# Side-chain swaps in a minibinder for a 14-3-3 groove

A lysine, with arginines nearby, marks the basic patch in the groove where 14-3-3 proteins hold phosphorylated partners. The target here was a 14-3-3 protein homolog 2-like from Eumetazoa, and the binder was a helical design of 67 residues.

Target sequence: MAESASEQRQSMVERAKLAEHAEQYEDMAKCMKELVELDVVLTEEERNLLSVAYKNMLGARRAAWRVIASADQKQVEQELDESDSKRKAVKWLREKVETEMKEMCGEVLALLDKFLIPRVETAESEVFYQKMKGDYFRYLTEISEGDERDDMATKAKESYEKAHEKAAQLPNTNPVRLGLALNFSVFHYEIRNNPDEACRLAKEAFDDACKDLDQLQEDSYKDCTLIMQLLRDNLTLWTSENEDTGDQED

Starting binder: SRLERRADRLFTVFFSADPRDRKRLIELLLDQAEGVTAAERRAFRRLAQDGASYEDVREFFERLLSR

Computed backbone of the complex, before any changes:
């Protein structure tokens, strides 16, 4: 007997959860991509599973990339010739990992643009997807240079701005809204090299959430203040890193 | 359940965050929770690394929030 569309969808969710448990993140991502391509409105659980699948696959590559990029920089500092076999090996692996990362990010961005963002029905899901789009353009920026980097950074900024605008419809204490502020402020600090704007965004989100804390039940209060502490920790770190160096001693 | 909804909200932030913020969230949860053993602290700290199992992260969040 043929499965209903609802049964097929639930089967896909169960397969994705099994693949995740078995640490088969490529299979997990394929499953969630197929679910997205049904052109349906995802549940919160399904959105999280999609995000987990691609973030785990990409996370392994981001970690590898950082190691490879560090090795590459050391070889440049050692002035190794481009004909050196160790130099060639590092360049080969860097290009391979960057290509894989671009393919993974491109796939997520295409799903967001073609299927997910056009079908949003709530402010929270729109903020989630536009933030995700900003995050994946930010990841592309991290491995890009020159005009390509500037283009990716501009697209990340535009996506975060759309998320930020929509987040105004969510409570100040909403975890998705606060998570957006966290990542958008990191984007300004790390990608835009703009600590003033990073601090402004983080402080604004922190202060706005403070105004509404008394409206929360105890458990929601605890969860909100955990995320607020992340914002404050970044503010403290960024303020310390950008203090006036007029206090330098010889 | 209420615990599950709390875990889902924090998971949304945790999963999308950069590694430093992920590590910091784990430490904040460990500091908030009571009765966490040294073995549990080591296990939970591994969750900040890329590649952590979705179900392990969610299960650990539920365990930490219950304390």
């Amino acid at each position: 007997m043929a499965e209903s569309a609802s049964e097929q969808r639930q089967s896909m969710v169960e397969r994705a959860k099994l693949a995740e448990h078995a640490e088969q993140y490529e299979d997990m991502a394929k499953c969630m991509k197929e679910l997205v391509e049904l052109d349906v409105v995802l549940t919160e659980e399904e959105r999280n599973l999609l995000s987990v699948a691609y973030k785990n696959m990409l996370g392994a590559r981001r970690a590898a990339w950082r190691v490879i990029a560090s090795a590459d920089q050391k070889q440049v500092e050692q002035e190794l010739d481009e004909s050196d076999s160790k130099r060639k090996a590092v360049k080969w692996l860097r290009e391979k990992v960057e290509t894989e990362m671009k393919e993974m990010c491109g796939e997520v961005l295409a799903l967001l643009d073609k299927f997910l963002i056009p079908r949003v029905e709530t402010a929270e899901s729109e903020v989630f997807y536009q933030k995700m789009k900003g995050d994946y353009f930010r990841y592309l920026t991290e491995i890009s240079e020159g005009d390509e980097r500037d283009d990716m950074a501009t697209k990340a900024k535009e996506s975060y701005e759309k998320a930020h605008e929509k987040a105004a419809q969510l409570p100040n204490t909403n975890p998705v809204r606060l998570g957006l502020a966290l990542n958008f402020s990191v984007f300004h600090y790390e990608i835009r090299n703009n600590p003033d704007e990073a601090c402004r965004l983080a402080k604004e989100a922190f202060d706005d959430a403070c105004k509404d804390l008394d409206q929360l039940q105890e458990d929601s209060y605890k969860d909100c203040t955990l995320i607020m502490q992340l914002l404050r920790d970044n503010l403290t770190l960024w303020t310390s890193e950008n203090e006036d160096t007029g206090d330098q001693e010889d | 359940s209420r615990l599950e909804r709390r875990a889902d909200r924090l998971f949304t932030v945790f999963f999308s965050a950069d590694p430093r913020d992920r590590k910091r969230l784990i430490e904040l949860l460990l500091d908030q929770a009571e009765g966490v053993t040294a073995a549990e602290r080591r296990a939970f700290r591994r969750l900040a690394q890329d590649g952590a199992s979705y179900e392990d992260v969610r299960e650990f969040f539920e365990r930490l929030l219950s304390r």

All structures were computed, and every effect on binding is a prediction drawn from them rather than a measurement. Each candidate carried swaps in the binder and was compared with the reference, the best design up to that point, beginning with the starting binder.

## The two sides of the groove

The first candidate combined D50E, A52M and Y54F. Binder Asp50 had formed a salt bridge with target Arg66, Ala52 had made only glancing contacts, and Tyr54 had rested against target Glu20, Leu49 and Val52. Predicted binding was reduced, and the starting design remained the reference. The candidate could not be placed reliably on the target, so its contacts offered no explanation.

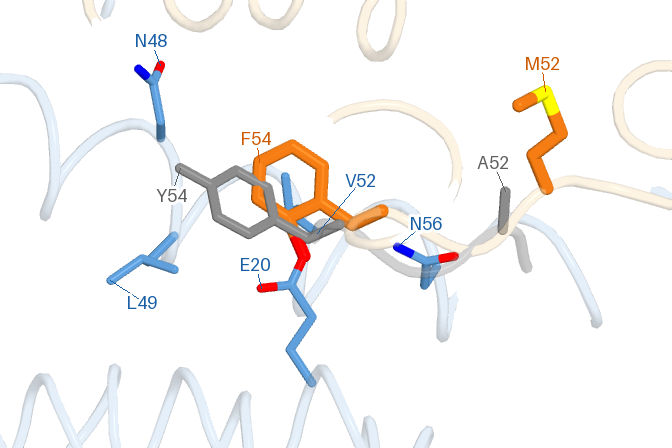
Y54F and A52M near target Glu20, Leu49, Val52 and Asn56, with old side chains in gray, new ones in orange and target residues in blue. The close-ups each come from a single predicted structure, whose polar contacts are dashed; the text goes by what most predictions agree on, which may be fewer bonds.

R6Y, L10Y and R24E changed the face toward the opposite wall. Binder Arg6 had paired with target Asp219 and Asp223, Leu10 had lain against Asp223, Leu226 and Ile227, and Arg24 had paired with Asp233. The result was a large predicted loss, with no dependable binding pose. Removing positive charges from an acidic surface was a plausible cause, as was crowding by tyrosine.

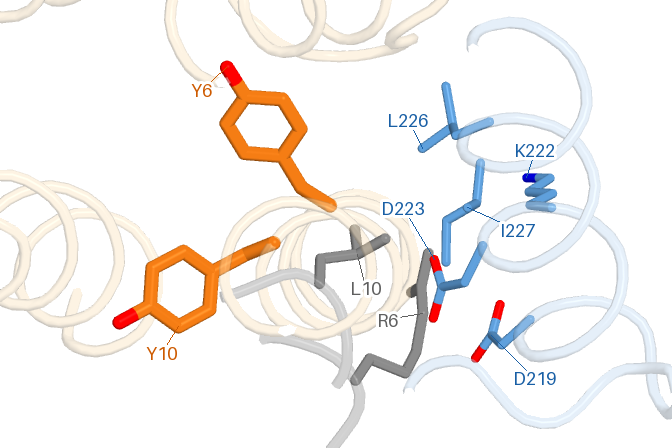
R6Y and L10Y, laid onto the earlier pose, beside target Asp219, Asp223, Leu226 and Ile227.

F15Q came with F60M. Binder Phe15, in the first helix, had touched target Val52 and Lys55, while Phe60, in the fourth, had no lasting target contact. The modelled interaction became much stronger, and this candidate became the reference. Gln15 retained the Val52 contact and the backbone hydrogen bond to Lys55, and Met60 stayed clear of the target. A neutral polar side chain may have suited the edge of the basic patch better than an aromatic ring, although Met60 could have helped through the binder's own packing.

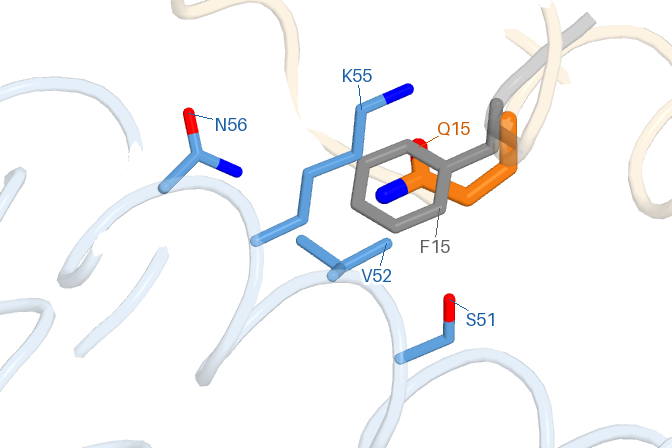
F15Q beside target Ser51, Val52, Lys55 and Asn56.

Y54R was tested alone. In the new reference, binder Tyr54 had touched target Glu45, Asn48 and Leu49, with its backbone hydrogen-bonded to Glu20. Predicted binding improved, and the swap was carried forward. Arg54 lay against target Glu20 and Val52 and formed a salt bridge with Glu20, while across the groove binder Arg9 traded target Glu124 for Asp223. Arginine's long stem and charged tip probably suited a spot where a hydrophobic residue adjoined an acid.

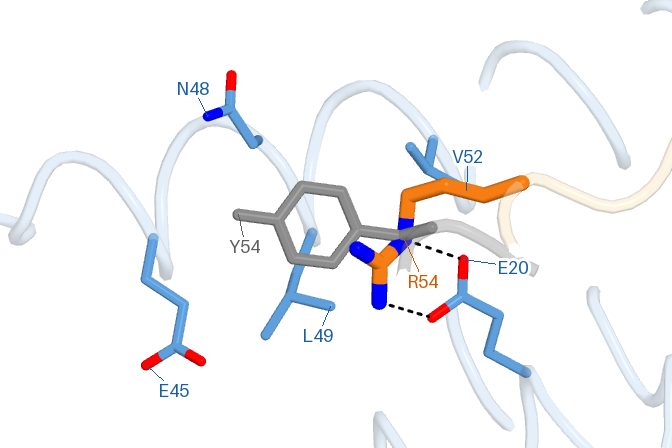
Y54R among target Glu20, Glu45, Asn48, Leu49 and Val52.

## Around target Pro175 and Val176

The next candidate carried D8N and T12I. Binder Asp8 had no persistent partner on the target, and Thr12 had sat against target Pro175 and Val176. Predicted binding was essentially unchanged, so the reference stood. Ile12 touched the same residues and Asn8 remained free, suggesting that the added hydrophobicity offered little here.

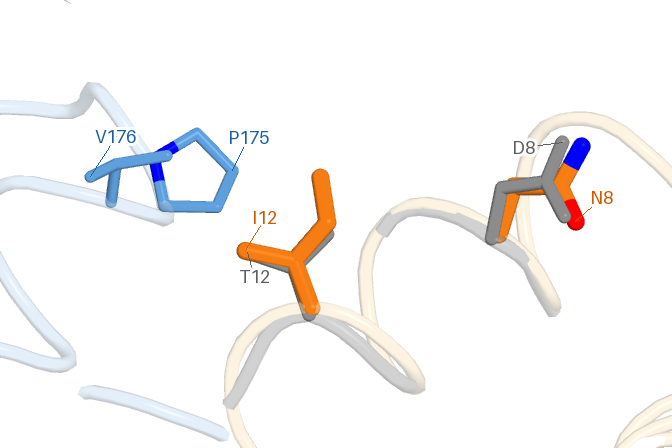
T12I and D8N, with target Pro175 and Val176.

T12I then appeared with E4R and R58M. Binder Thr12 again started against target Pro175 and Val176, whereas neither Glu4 nor Arg58 had held a target contact. This combination gave a predicted gain, and all three swaps entered the reference. Ile12 kept the threonine's neighbours, Arg4 and Met58 made no stable contacts, and binder Arg6 picked up target Lys222. That contact had also appeared in the previous candidate, so the contacts did not explain the gain. Overall charge or helix stability may have contributed.

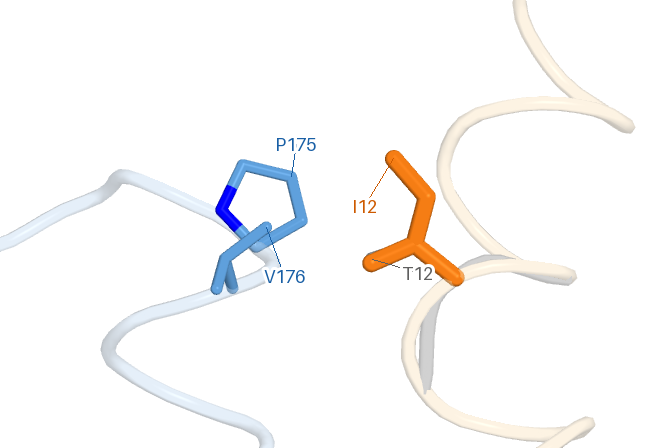
T12I against target Pro175 and Val176.

## The basic patch and the facing wall

D50S and G51K altered the loop before the binder's fourth helix. Asp50 had by then formed salt bridges with target Lys55, Arg62 and Arg66, and Gly51 had grazed Asn56. The modelled interaction weakened, and neither swap was kept. Ser50 lost steady contact with the target, and Lys51 only brushed target Asn56 and Ala60. Removing an acid and adding a base beside a positive cluster probably worked against the design.

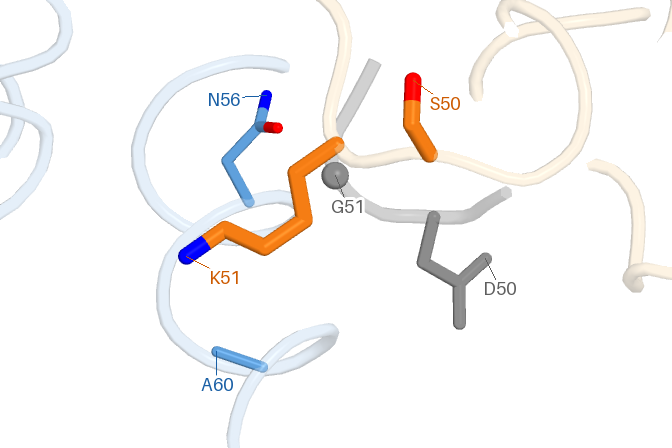
D50S and G51K near target Asn56 and Ala60, with the old binder laid onto the new pose.

L29A shortened a side chain in the binder's second helix that had only skimmed target Leu226. A predicted loss followed, leaving the reference in place. Ala29 skimmed the same residue, so direct contacts did not account for the result. The leucine may have supported the binder's own helix packing.

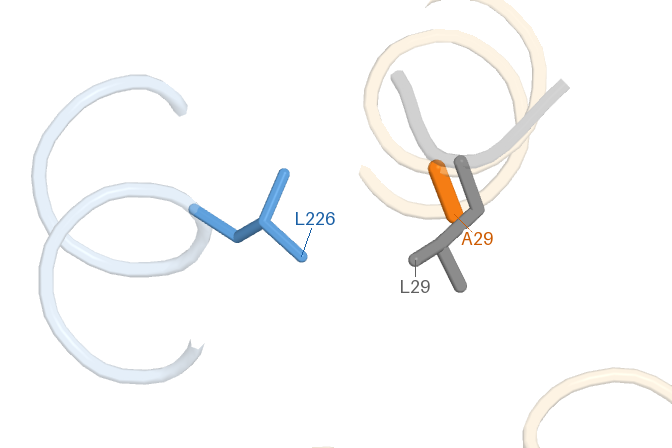
L29A near target Leu226.

Q15H and S16D were tried together. Binder Gln15 had hydrogen-bonded to the backbone of target Ser51 and touched Val52 and Lys55, while Ser16 had hydrogen-bonded to Lys131 and, through its backbone, Asn183. Predicted binding stayed about level, and the pair was not adopted. His15 preserved the glutamine's contacts and added a hydrogen bond to the Ser51 side chain. Asp16 formed a salt bridge with target Lys131 but sat close to Asp135, so attraction and repulsion may have cancelled.

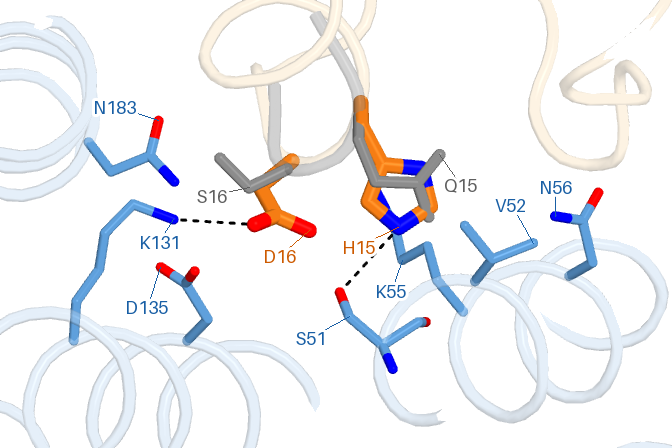
Q15H and S16D near target Ser51, Lys55, Lys131, Asp135 and Asn183.

Q15K, on its own, replaced the same glutamine beside target Ser51, Val52 and Lys55. Predicted binding was sharply reduced, and Gln15 stayed. Binder Lys15 kept the backbone hydrogen bond to Lys55, but its side chain left Ser51 and Val52 for target Asn48 and Phe128. A positive charge near the basic patch was probably unfavorable, which fitted the tolerance of glutamine and largely neutral histidine.

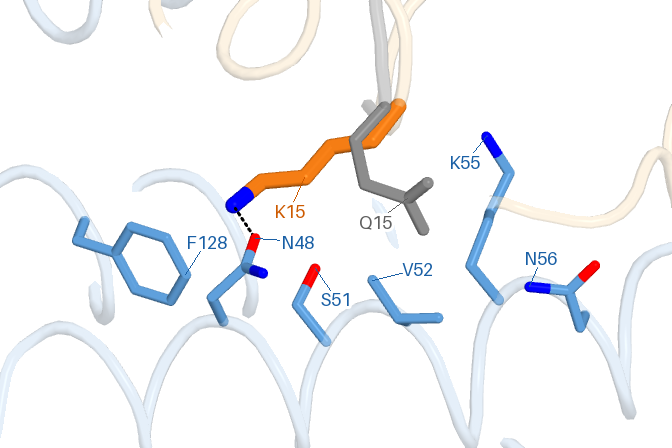
Q15K among target Asn48, Ser51, Val52, Lys55 and Phe128.

## The acidic flanks

Another candidate combined R9H, A52S and R54K. Binder Arg9 had touched target Pro175 and Ser220 and paired with Asp223, Ala52 had grazed Asn56, and Arg54 had paired with Glu20. The modelled interaction became much weaker, and the reference held. His9 retained only Pro175, and Ser52 remained peripheral. Lys54 touched target Val52 and made a backbone hydrogen bond to Glu20, but no salt bridge. Losing charge pairs on both flanks was the likely cause, and retaining a positive charge at position 54 had not preserved its pairing.

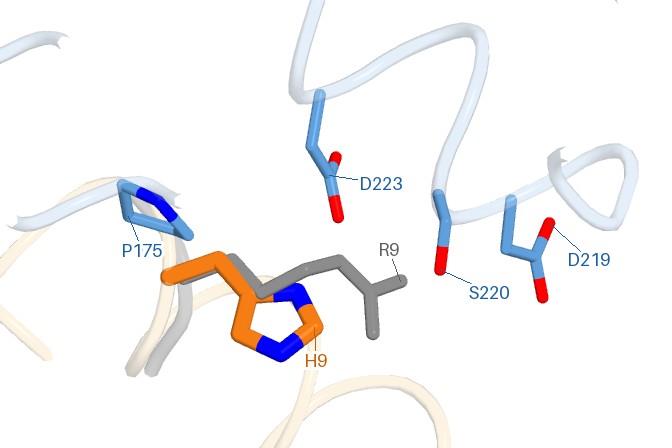
R9H near target Pro175, Asp219, Ser220 and Asp223.

R6Y was next paired with R54N. Binder Arg6 had lain along target Asp219 and Lys222 and bridged to Asp223, while Arg54 had engaged Glu20 and Val52. There was a large predicted loss, and the swaps were dropped. No trustworthy pose emerged. Neither new side chain could form a salt bridge, which may explain the result, but their separate effects were unknown.

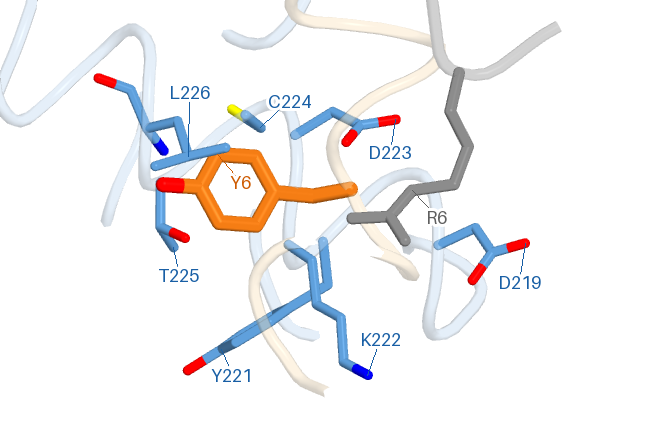
R6Y, laid onto the earlier pose, near target Asp219, Lys222 and Asp223.

## The binder's second helix

L25M and L28H replaced binder leucines that had touched target Leu230 and Gln229, respectively. Predicted binding was little changed, and the reference was retained. Met25 reached both Leu226 and Leu230 on the target, and His28 touched Leu226 and Gln229 and hydrogen-bonded to Asp233. Binder Arg24 lost its salt bridge to Asp233, so the new contacts may simply have substituted for old ones.

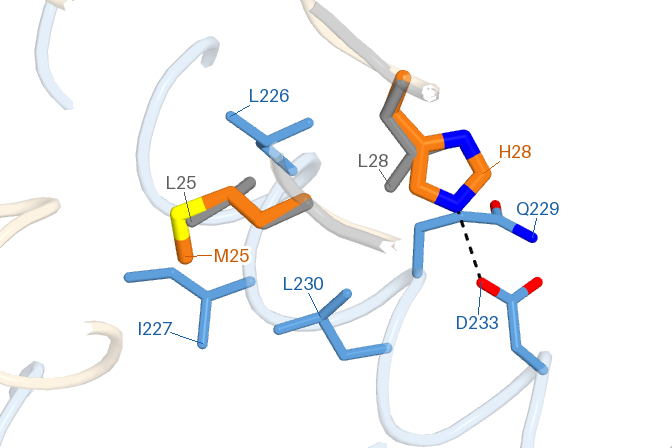
L25M and L28H beside target Leu226, Gln229, Leu230 and Asp233.

R20G, R24N and E55D followed. Binder Arg20 had brushed target Glu190, Leu237 and Trp238, Arg24 had touched Leu230 and paired with Asp233, and Glu55 had hydrogen-bonded to His21. The modelled interaction was about as strong as before, and the reference did not change. Gly20 had no steady contact, Asn24 made only marginal ones, and Asp55 kept the bond to His21. These arginines apparently contributed little net benefit.

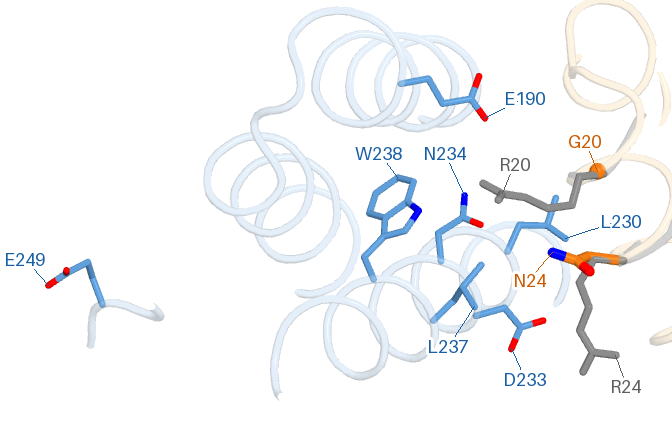
R20G and R24N near target Glu190, Leu230, Asp233, Asn234 and Leu237.

R20K was combined with L28H, replacing the loosely engaged binder Arg20 and the leucine against target Gln229. Neither a clear gain nor a clear loss was predicted, so the pair was set aside. Lys20 formed a salt bridge with target Glu190 and a hydrogen bond with Asn234. His28 again bonded to target Asp233 as binder Arg24 lost it. Polar contacts at this rim may have barely repaid the cost of displacing water.

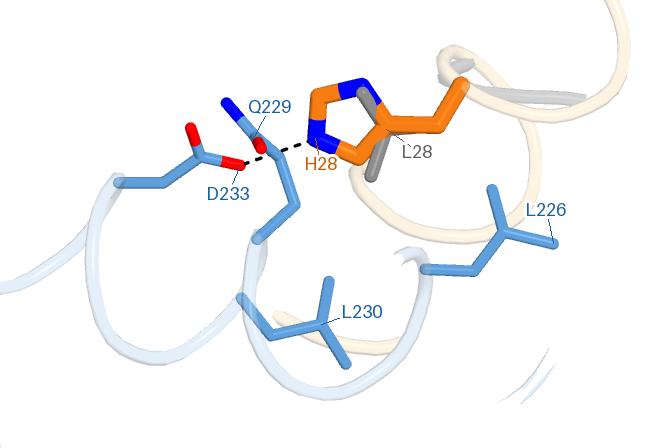
L28H beside target Leu226, Gln229, Leu230 and Asp233.

## The loop and the hydrophobic wall

D50L and A52E involved the binder aspartate paired with target Lys55, Arg62 and Arg66, and the alanine that had grazed Asn56. Predicted binding was reduced, and the reference remained. Leu50 held no target contact, while Glu52 lay against target Asn56 and hydrogen-bonded to it through the backbone. An acid two positions along apparently could not replace the salt bridges of Asp50.

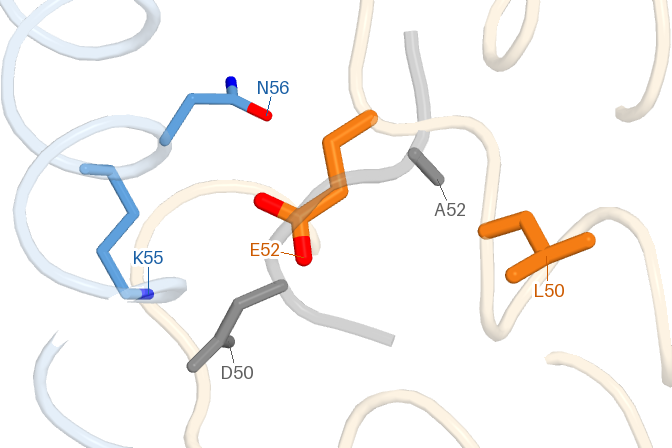
D50L and A52E near target Lys55 and Asn56, with the old binder laid onto the new pose.

L10Q came with R20F. Binder Leu10 had nestled against target Asp223, Leu226 and Ile227, whereas Arg20 had only weak contacts near Leu237. The outcome was a large predicted loss, and both swaps were discarded. Gln10 hydrogen-bonded to target Asp223 and still touched Leu226 but lost Ile227, and Phe20 rested on Leu237. Since position 20 had tolerated glycine and lysine, a polar group on the hydrophobic wall was the likelier cause, although the phenylalanine could not be excluded.

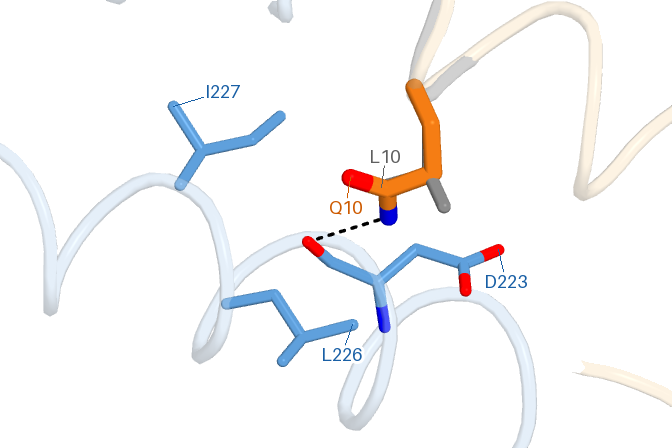
L10Q beside target Asp223, Leu226 and Ile227.

## What the predictions favored at this site

The best design overall carried E4R, T12I, F15Q, Y54R, R58M and F60M. Its predicted binding was much improved over the start, and its interface was modelled with confidence.

Final binder: SRLRRRADRLFIVFQSADPRDRKRLIELLLDQAEGVTAAERRAFRRLAQDGASREDVMEMFERLLSR

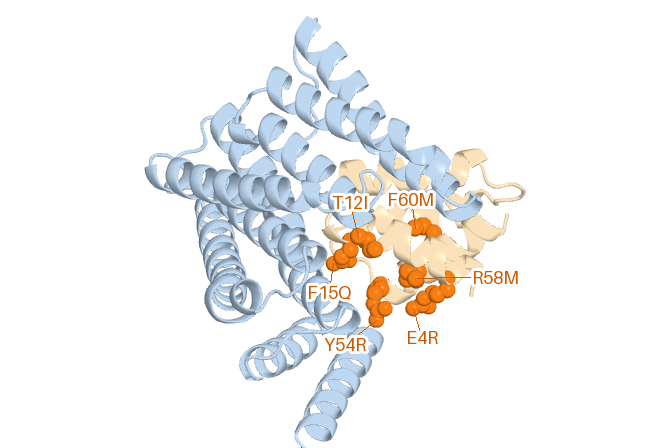
The final complex, with the target in pale blue, the binder in pale orange and side chains that differ from the start as orange spheres.

The predictions favored a binder that matched the groove's charges on both sides. Arginine at binder position 54, facing target Glu20, had direct support from a lone swap. Arginines at 6 and 9, facing target Asp223, and aspartate at 50, facing Lys55, Arg62 and Arg66, were supported by combined swaps. Binder Asp18 also paired with target Arg62 and Arg138 but was never varied.

Between these charges, the models favored a neutral polar side chain at binder position 15, beside target Ser51 and Val52, and leucine at 10, against Leu226 and Ile227. Leucine was also preferred to alanine at 29, despite its slight contact. Binder positions 12, 20, 24, 25 and 28 tolerated some variation, and extra polar contacts from the second helix brought no predicted gain.

The clearest thing to avoid was lysine at binder position 15. With less certainty, the predictions also disfavored a polar or bulky aromatic residue at 10, replacing Asp50, and giving up the arginines that reached the target's acidic flanks.